The binder covers a mostly helical surface of the target, a DNA-binding PadR family transcriptional regulator from Actinomycetes. Aromatic and aliphatic side chains lie there among glutamates, arginines and short loops. All structures and binding changes described here came from computational prediction, and none was measured experimentally.

Target sequence: MPQNALDNPLVLPMLGLLVESPRHQYALLRELRTRYAFLPVKTATVYTLVQTLARQGLVAVAEEDERPEVSLTEAGFADFRERVERQLSESDPNVGARFVIALAYVGVLPRERAVRLLRDRADALRADRRALAETIGKAGLAELQMVEAHFLESRLRHDAGWLTRLATRLEAGELD

Starting minibinder, 63 residues: SIYEELVTQSPEQLAKDYDTRPGKRMLIQVAKLLVKRVQREGPSEENRRAIAKLREVLAYLEA

Here is the predicted structure of the unmutated complex.
């Protein structure tokens, strides 16, 4: 029952694979490992999450002689869509796995909504970059003494630009 | 809700709003699921209209 289990970063990609088609539970595990290799995908975690999602009514697990088949329910589709929007909109200044995974599914949103979410995120990242740049300037420390801050500032600038370019291309119909 | 979108908006508007390959694919999958779910609820005029609408959307998107 723990709501913490549904906060696991694997939930979104598990739902995303099931949006594409139902999967046997083992196939779901294998596909997560292949397509999302940048995430730690443990067998026990995936099987526990399937059970949790089923208890919450987000997936259905069909009885099988050897391998249960997992599919989304209507509630599961609704949760997937809401989760994509929420994770794209989170104002965490660090672009982490949750955002990157959600970005993989930006195309399932209506185009105008996706463009707005991407632009809002880029604007938030630019604000975070400016705040960090101000902190660096006020500290007056040698570059090596704050090298992690310089790394983060550079990453914020890059991510904001990349997302702005993505949004522009999406708005222009250049992506399919 | 996505069910309400599918049964209330025109197929043309849905296709404009979800005009990427992943978005179109999601709508097709959800519409197919919903046809089966509404069919399991049994016959009624409301359910028949919903199924007809969902099938209209599917025909448009899969063409």
């Amino acid at each position: 029952m723990p709501q913490n289990a549904l906060d696991n970063p694997l939930v979104l990609p598990m739902l995303g694979l099931l949006v594409e088609s139902p999967r046997h539970q083992y196939a779901l595990l294998r596909e997560l490992r292949t397509r999302y290799a940048f995430l730690p995908v443990k067998t026990a975690t995936v099987y526990t999450l399937v059970q949790t999602l089923a208890r919450q009514g987000l997936v259905a697990v069909a009885e099988e002689d050897e391998r249960p088949e997992v599919s989304l329910t209507e509630a599961g589709f609704a949760d997937f869509r809401e989760r994509v929007e929420r994770q794209l909109s989170e104002s965490d200044p660090n672009v982490g796995a949750r955002f990157v995974i959600a970005l993989a599914y930006v195309g399932v949103l209506p185009r105008e909504r996706a463009v707005r979410l991407l632009r809002d995120r880029a604007d938030a990242l630019r604000a975070d970059r400016r705040a960090l740049a101000e902190t660096i300037g006020k500290a007056g420390l040698a570059e090596l003494q704050m090298v992690e801050a310089h790394f983060l500032e550079s990453r914020l600038r890059h991510d904001a630009g990349w997302l702005t370019r993505l949004a522009t291309r999406l708005e222009a119909g250049e992506l399919d | 809700s996505i069910y309400e979108e599918l049964v209330t908006q025109s197929p043309e508007q849905l296709a404009k709003d979800y005009d990427t390959r992943p978005g179109k694919r999601m709508l097709i999958q959800v519409a197919k699921l919903l046809v089966k779910r509404v069919q399991r609820e049994g016959p009624s005029e409301e359910n028949r209209r919903a199924i007809a609408k969902l099938r209209e959307v599917l025909a448009y998107l899969e063409a």

## Trial 1: Q29I

The first swap, Q29I, put a branched hydrocarbon in place of a polar amide in helix 3 of the binder. The starting design could not be placed reliably on the target, so no contacts could be assigned to Q29. The variant ranked worse than the start. Its placement was also uncertain, leaving no structural explanation for the drop.

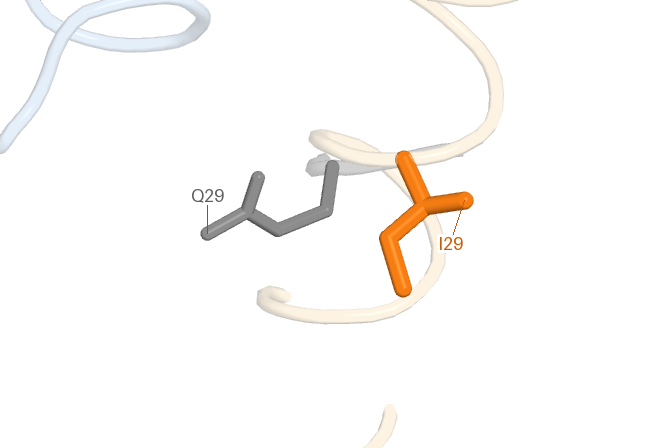
Q29I, with the old binder overlaid on the new pose, the old side chain in gray and the new in orange; target residues, blue in close-ups, are too distant to appear here. The close-ups each come from a single predicted structure, whose polar contacts are dashed; only those that persist from model to model count as bonds in the text.

## Trial 2: D19E and V30F

D19E lengthened an acidic side chain in the binder loop preceding helix 3, and V30F added an aromatic ring within that helix. Neither original residue had a known partner. Together the swaps scored below the starting design. No dependable binding mode emerged, and their separate effects could not be resolved.

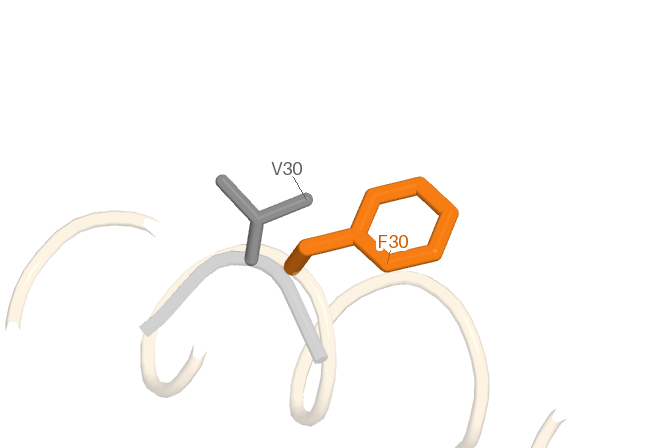
V30F, with the old binder superimposed on the new pose and no target residue near enough to draw.

## Trial 3: E5K and D17Y

Two binder acids with undefined contacts were replaced, by E5K in helix 1 and D17Y in helix 2, shifting the net charge in the positive direction. The pair came out behind the start in the prediction. The binder's position remained unsettled, so the result could not be tied to either the lysine or the tyrosine.

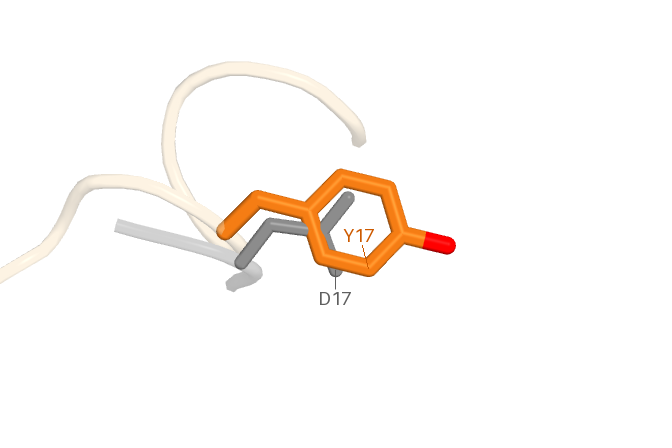
D17Y, with the old binder laid over the new pose and no target residue within drawing range.

## Trial 4: Q29M

Binder Q29, still without an assignable contact, was exchanged for flexible, nonpolar methionine in the swap Q29M. The predicted effect relative to the start was negative, and the docking stayed uncertain. Both a branched and an unbranched hydrophobic residue had now fared worse than glutamine, which may indicate a preference for polarity here.

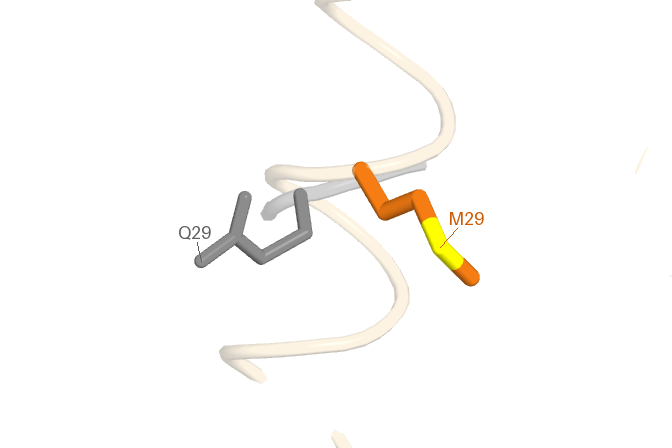
Q29M, with the old binder aligned to the new pose and no target residue close enough to show.

## Trial 5: R21H

R21H replaced a long, positively charged side chain at the beginning of binder helix 3 with a shorter, mostly neutral ring. What the arginine touched was unknown. This variant ranked lower than the starting design, and its modelled position was too doubtful to suggest why.

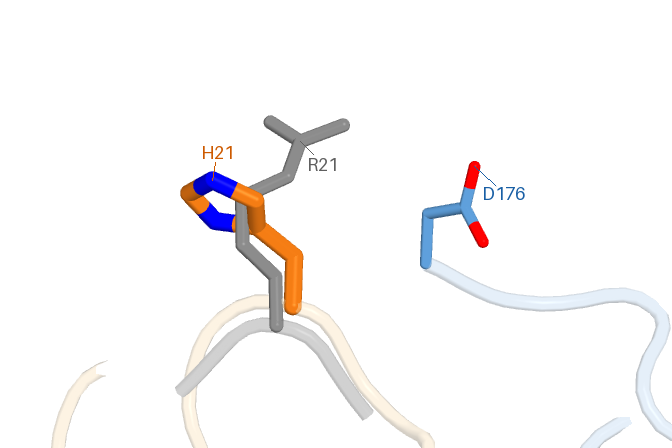
R21H on the binder, shown with target D176.

## Trial 6: D17V and R37L

D17V in binder helix 2 and R37L in helix 3 each traded a charge for a hydrocarbon. Neither starting residue had established contacts. The combination scored below the start. Added hydrophobicity at these sites produced no well-defined complex, and neither swap could be blamed individually.

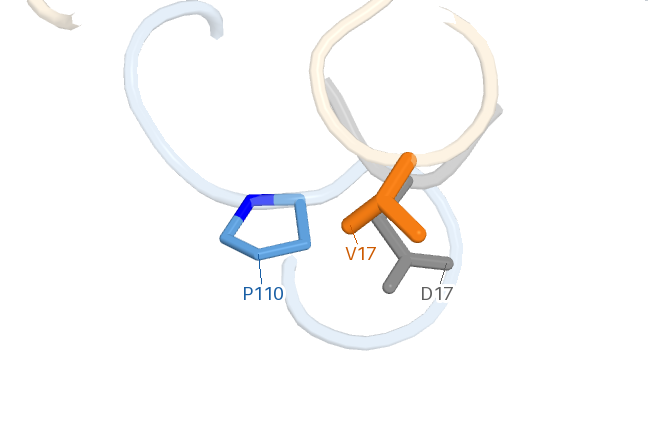
D17V on the binder, shown with target P110.

## Trial 7: Y18Q

In the binder loop between helices 2 and 3, Y18Q exchanged an aromatic ring, whose partners were undetermined, for a flexible amide. The variant ranked worse than the start, which remained the best design so far. With neither binder reliably docked, contacts offered no explanation.

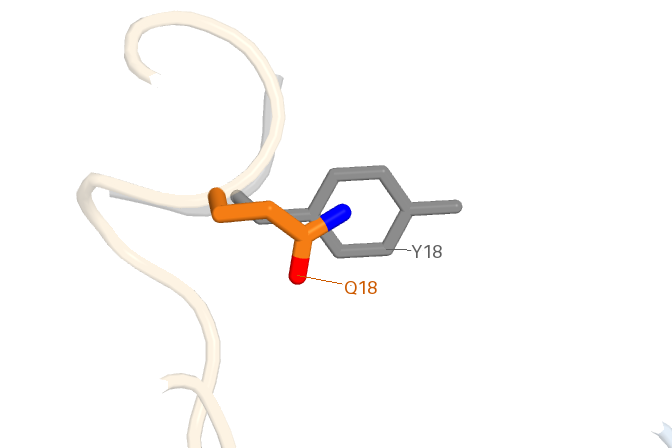
Y18Q, with the old binder overlaid on the new pose and no target residue near enough to include.

## Trial 8: L34S

L34S substituted a small hydroxyl-bearing side chain for a leucine in binder helix 3 that had no assignable contacts. The variant ranked far better than the start and became the best design so far.

The binder now took up a defined position, with S34 hydrogen-bonded to target E74. Serine can donate a hydrogen bond to a carboxylate, whereas leucine would probably have crowded that charged group without offering a polar partner. Either the new bond or the reduced bulk could have contributed.

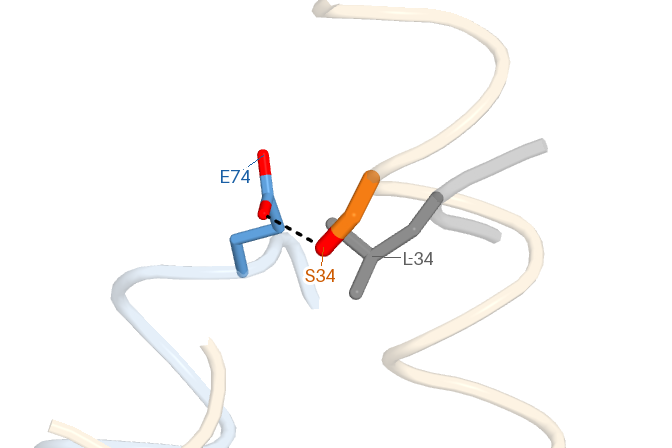
L34S on the binder, shown with target E74.

## Trial 9: P22I

With L34S carried forward, P22I replaced a proline in the first turn of binder helix 3, where it rested against target V108. The swap came out far behind the best design so far in the prediction.

I22 kept the V108 contact and also reached target Y105, while the backbone of binder R21 lost its hydrogen bond to target D176. Proline often suits the start of a helix, and removing it may have disturbed the local backbone, although the contacts alone did not account for so large a drop.

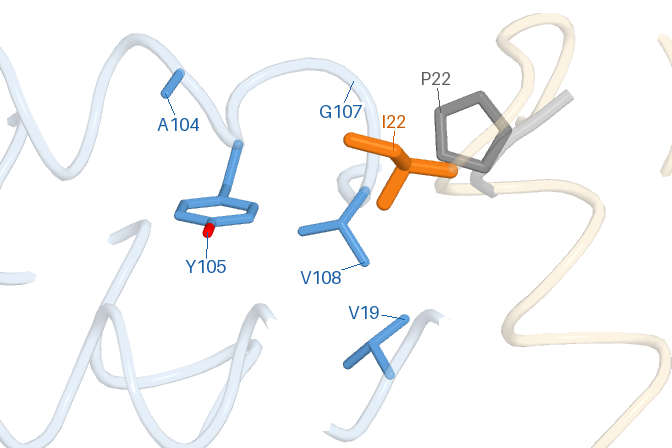
P22I on the binder, shown with target V19, A104, Y105, G107 and V108.

## Trial 10: K16R and P22I

P22I was made again on the L34S design, this time with K16R in binder helix 2. P22 lay against target V108, and K16 had no persistent contact. The pair ranked higher than the best design so far, and both swaps were kept.

I22 now sat among target V19, Y105, G107 and V108, a largely nonpolar patch suited to isoleucine. R16 only grazed target R111, but binder D17 and Y18 gained packing against target P110 and V108, respectively. Because this variant differed from that of trial 9 only by K16R, the arginine was beneficial in the presence of I22. It may have acted indirectly, by helping the intervening loop settle against the target. K16R was not tested alongside P22.

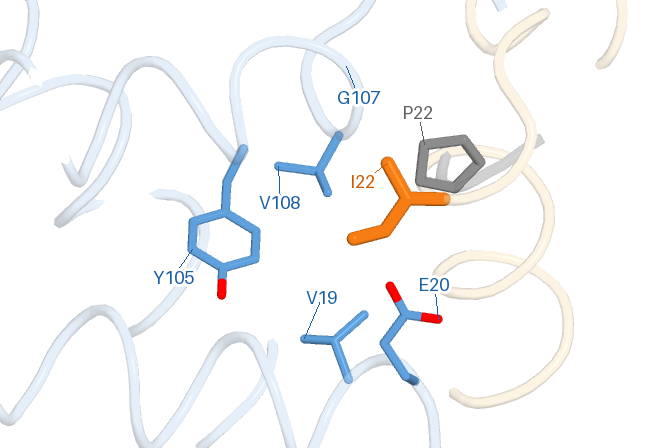
P22I on the binder, shown with target V19, E20, Y105, G107 and V108.

## Trial 11: D19N

Binder loop residue D19 formed a salt bridge with target R111, and D19N removed its charge while preserving its size. The predicted effect was positive, so D19N joined the best design so far.

N19 packed against R111 without the salt bridge. Packing was also lost between binder D17 and target P110, and between binder R25 and target E20. These changes did not explain the gain. One possibility is that a neutral amide cost less to withdraw from water than a carboxylate.

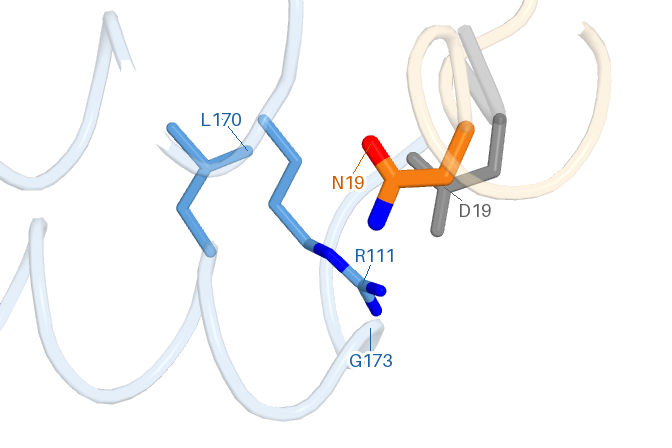
D19N on the binder, shown with target R111, L170 and G173.

## Trial 12: N19T and R25H

N19T introduced a branched side chain at the binder loop position touching target R111. R25H shortened a helix 3 residue that hydrogen-bonded to the backbone of target E20. The double swap scored below the best design so far and was not retained.

T19 still touched R111, and H25 packed against E20 while bonding to the backbones of target V19 and E20. Binder T20 gained contact with target D176, but the R21 backbone lost its bond to that residue. The loop may have shifted unfavorably despite the added contacts, though neither swap was isolated as the cause.

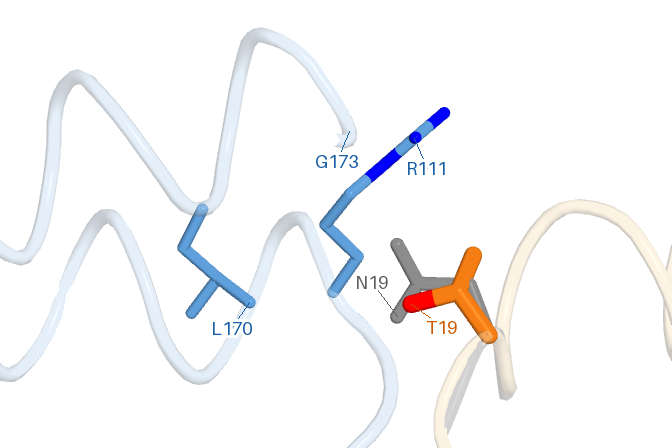
N19T on the binder, shown with target R111, L170 and G173.

## Trial 13: R37H

R37H altered an arginine in binder helix 3 that lay against target E74 and formed a salt bridge with it. The variant ranked far lower than the best design so far.

H37 made no lasting contact with the target, probably because histidine lacked both the reach and the dependable positive charge of arginine. Distant interactions also disappeared: binder N19 with target R111, the R21 backbone bond to D176, and the R25 bond to the E20 backbone. This suggested that the salt bridge helped hold the whole binder in register.

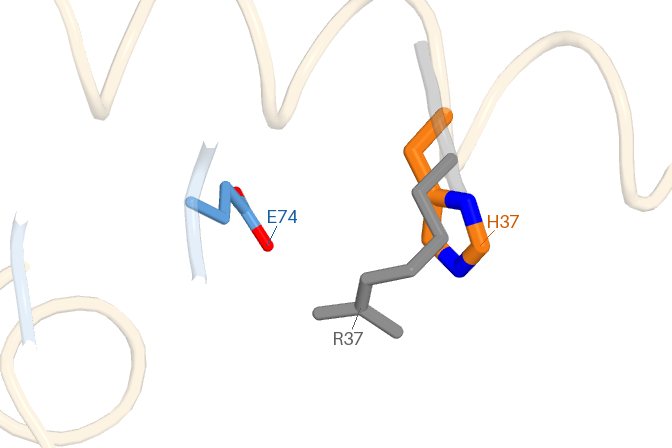
R37H on the binder, shown with target E74.

## Trial 14: Y18F

Y18F removed only the hydroxyl from a binder loop tyrosine that hydrogen-bonded to target R81 and nestled against V108, L109 and P110. The result scored far below the best design so far, and the binder could no longer be positioned with confidence. Since phenylalanine retains the ring, the hydroxyl was the likely missing element, with its bond to R81 perhaps fixing the ring over the nonpolar surface.

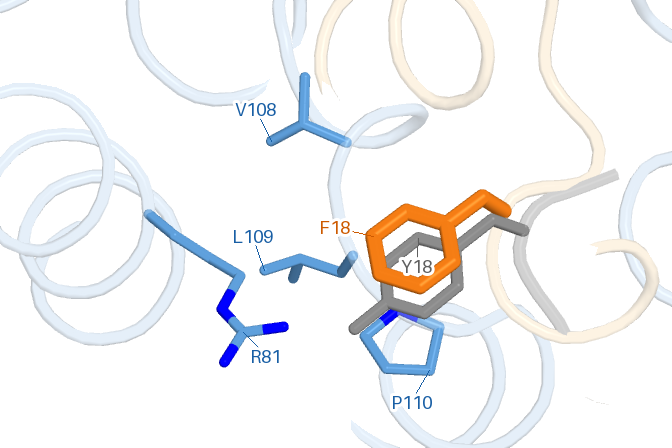
Y18F, with the variant superimposed on the earlier design's pose beside target R81, V108, L109 and P110.

## Trial 15: T20Y

Binder loop residue T20 touched target G107 and hydrogen-bonded to its backbone. T20Y put a much larger side chain in its place. The variant ranked about level with the best design so far, and threonine was kept.

Y20 contacted target G107, L170, L175 and D176, and its hydrogen bond went to the L170 backbone instead. The bond from the binder's R21 backbone to D176 was lost. Gains and losses may have cancelled, so the broader contact brought no predicted advantage.

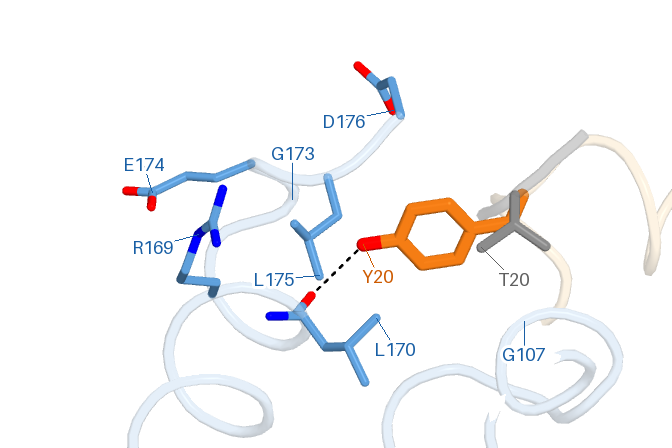
T20Y on the binder, shown with target residues including G107, L170, L175 and D176.

## Trial 16: I22S and R37Y

I22S placed a small polar residue where the binder's isoleucine packed against target V19, E20, Y105, G107 and V108. Farther along helix 3, R37Y replaced the arginine paired with target E74 by a neutral aromatic residue. The predicted effect was strongly negative relative to the best design so far.

No reliable binding mode remained. Serine presumably left the nonpolar patch poorly covered, and tyrosine, like histidine in trial 13, could not reproduce arginine's charge pairing. The share due to each swap was unknown.

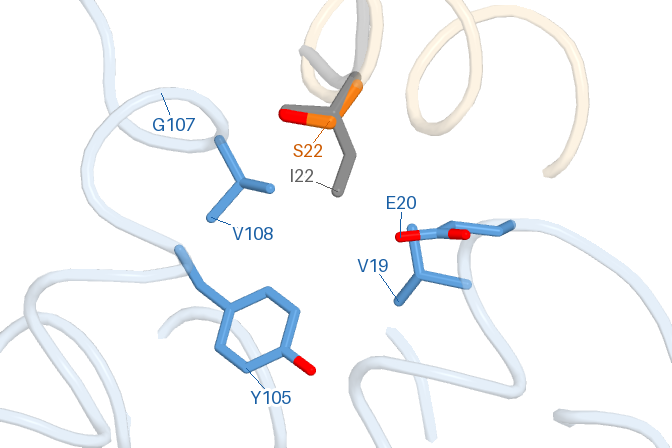
I22S, with the variant overlaid on the earlier design's pose beside target V19, E20, Y105, G107 and V108.

## Final design

The best design overall was that of trial 11, carrying K16R, D19N, P22I and L34S. It ranked far better than the start, and its interface was predicted with confidence.

Final sequence: SIYEELVTQSPEQLARDYNTRIGKRMLIQVAKLSVKRVQREGPSEENRRAIAKLREVLAYLEA

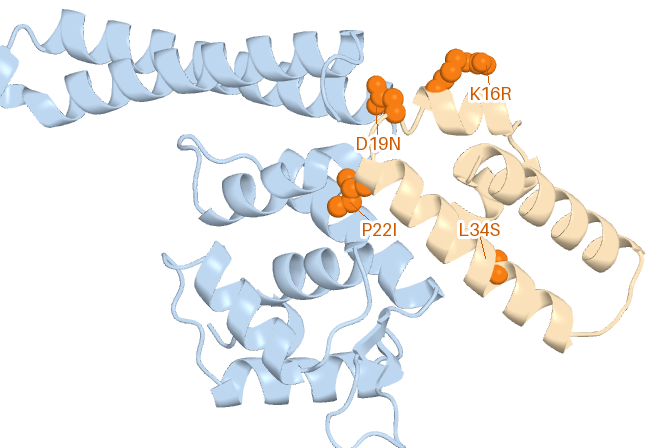
The whole final complex, with the target in pale blue, the binder in pale orange and the side chains changed from the start as orange spheres.

## What the predictions favored

The predictions favored a binder with nonpolar packing held in place by specific polar contacts. Target E74 was best served by a small hydrogen-bond donor at binder position 34 and a long, positive side chain at 37. Binder position 18 called for tyrosine, whose ring covered target V108 to P110 while its hydroxyl reached R81. Isoleucine at binder position 22 suited the patch around target Y105 and V108, but was favored over proline only with arginine at 16. Neutral asparagine was preferred to aspartate at 19, and position 20 accepted threonine or tyrosine.

In the final model, binder I2, M26, Q29, V30 and L33 also surrounded target F77, and binder E5 formed a salt bridge with target R81. Binder R25 bonded to the backbone of target E20, and the backbones of binder D17 and R21 bonded to target R111 and D176. None of these binder positions was varied alone in a reliably docked design, so their importance rested on the modelled structure.

The predictions argued against leucine at binder position 34, histidine at 37, loss of the hydroxyl at 18, and serine at 22 combined with tyrosine at 37. Extra contacts did not by themselves raise a design's rank. The favored arrangement kept both partners of target E74 and seated the binder's tyrosine loop against the surface around target V108.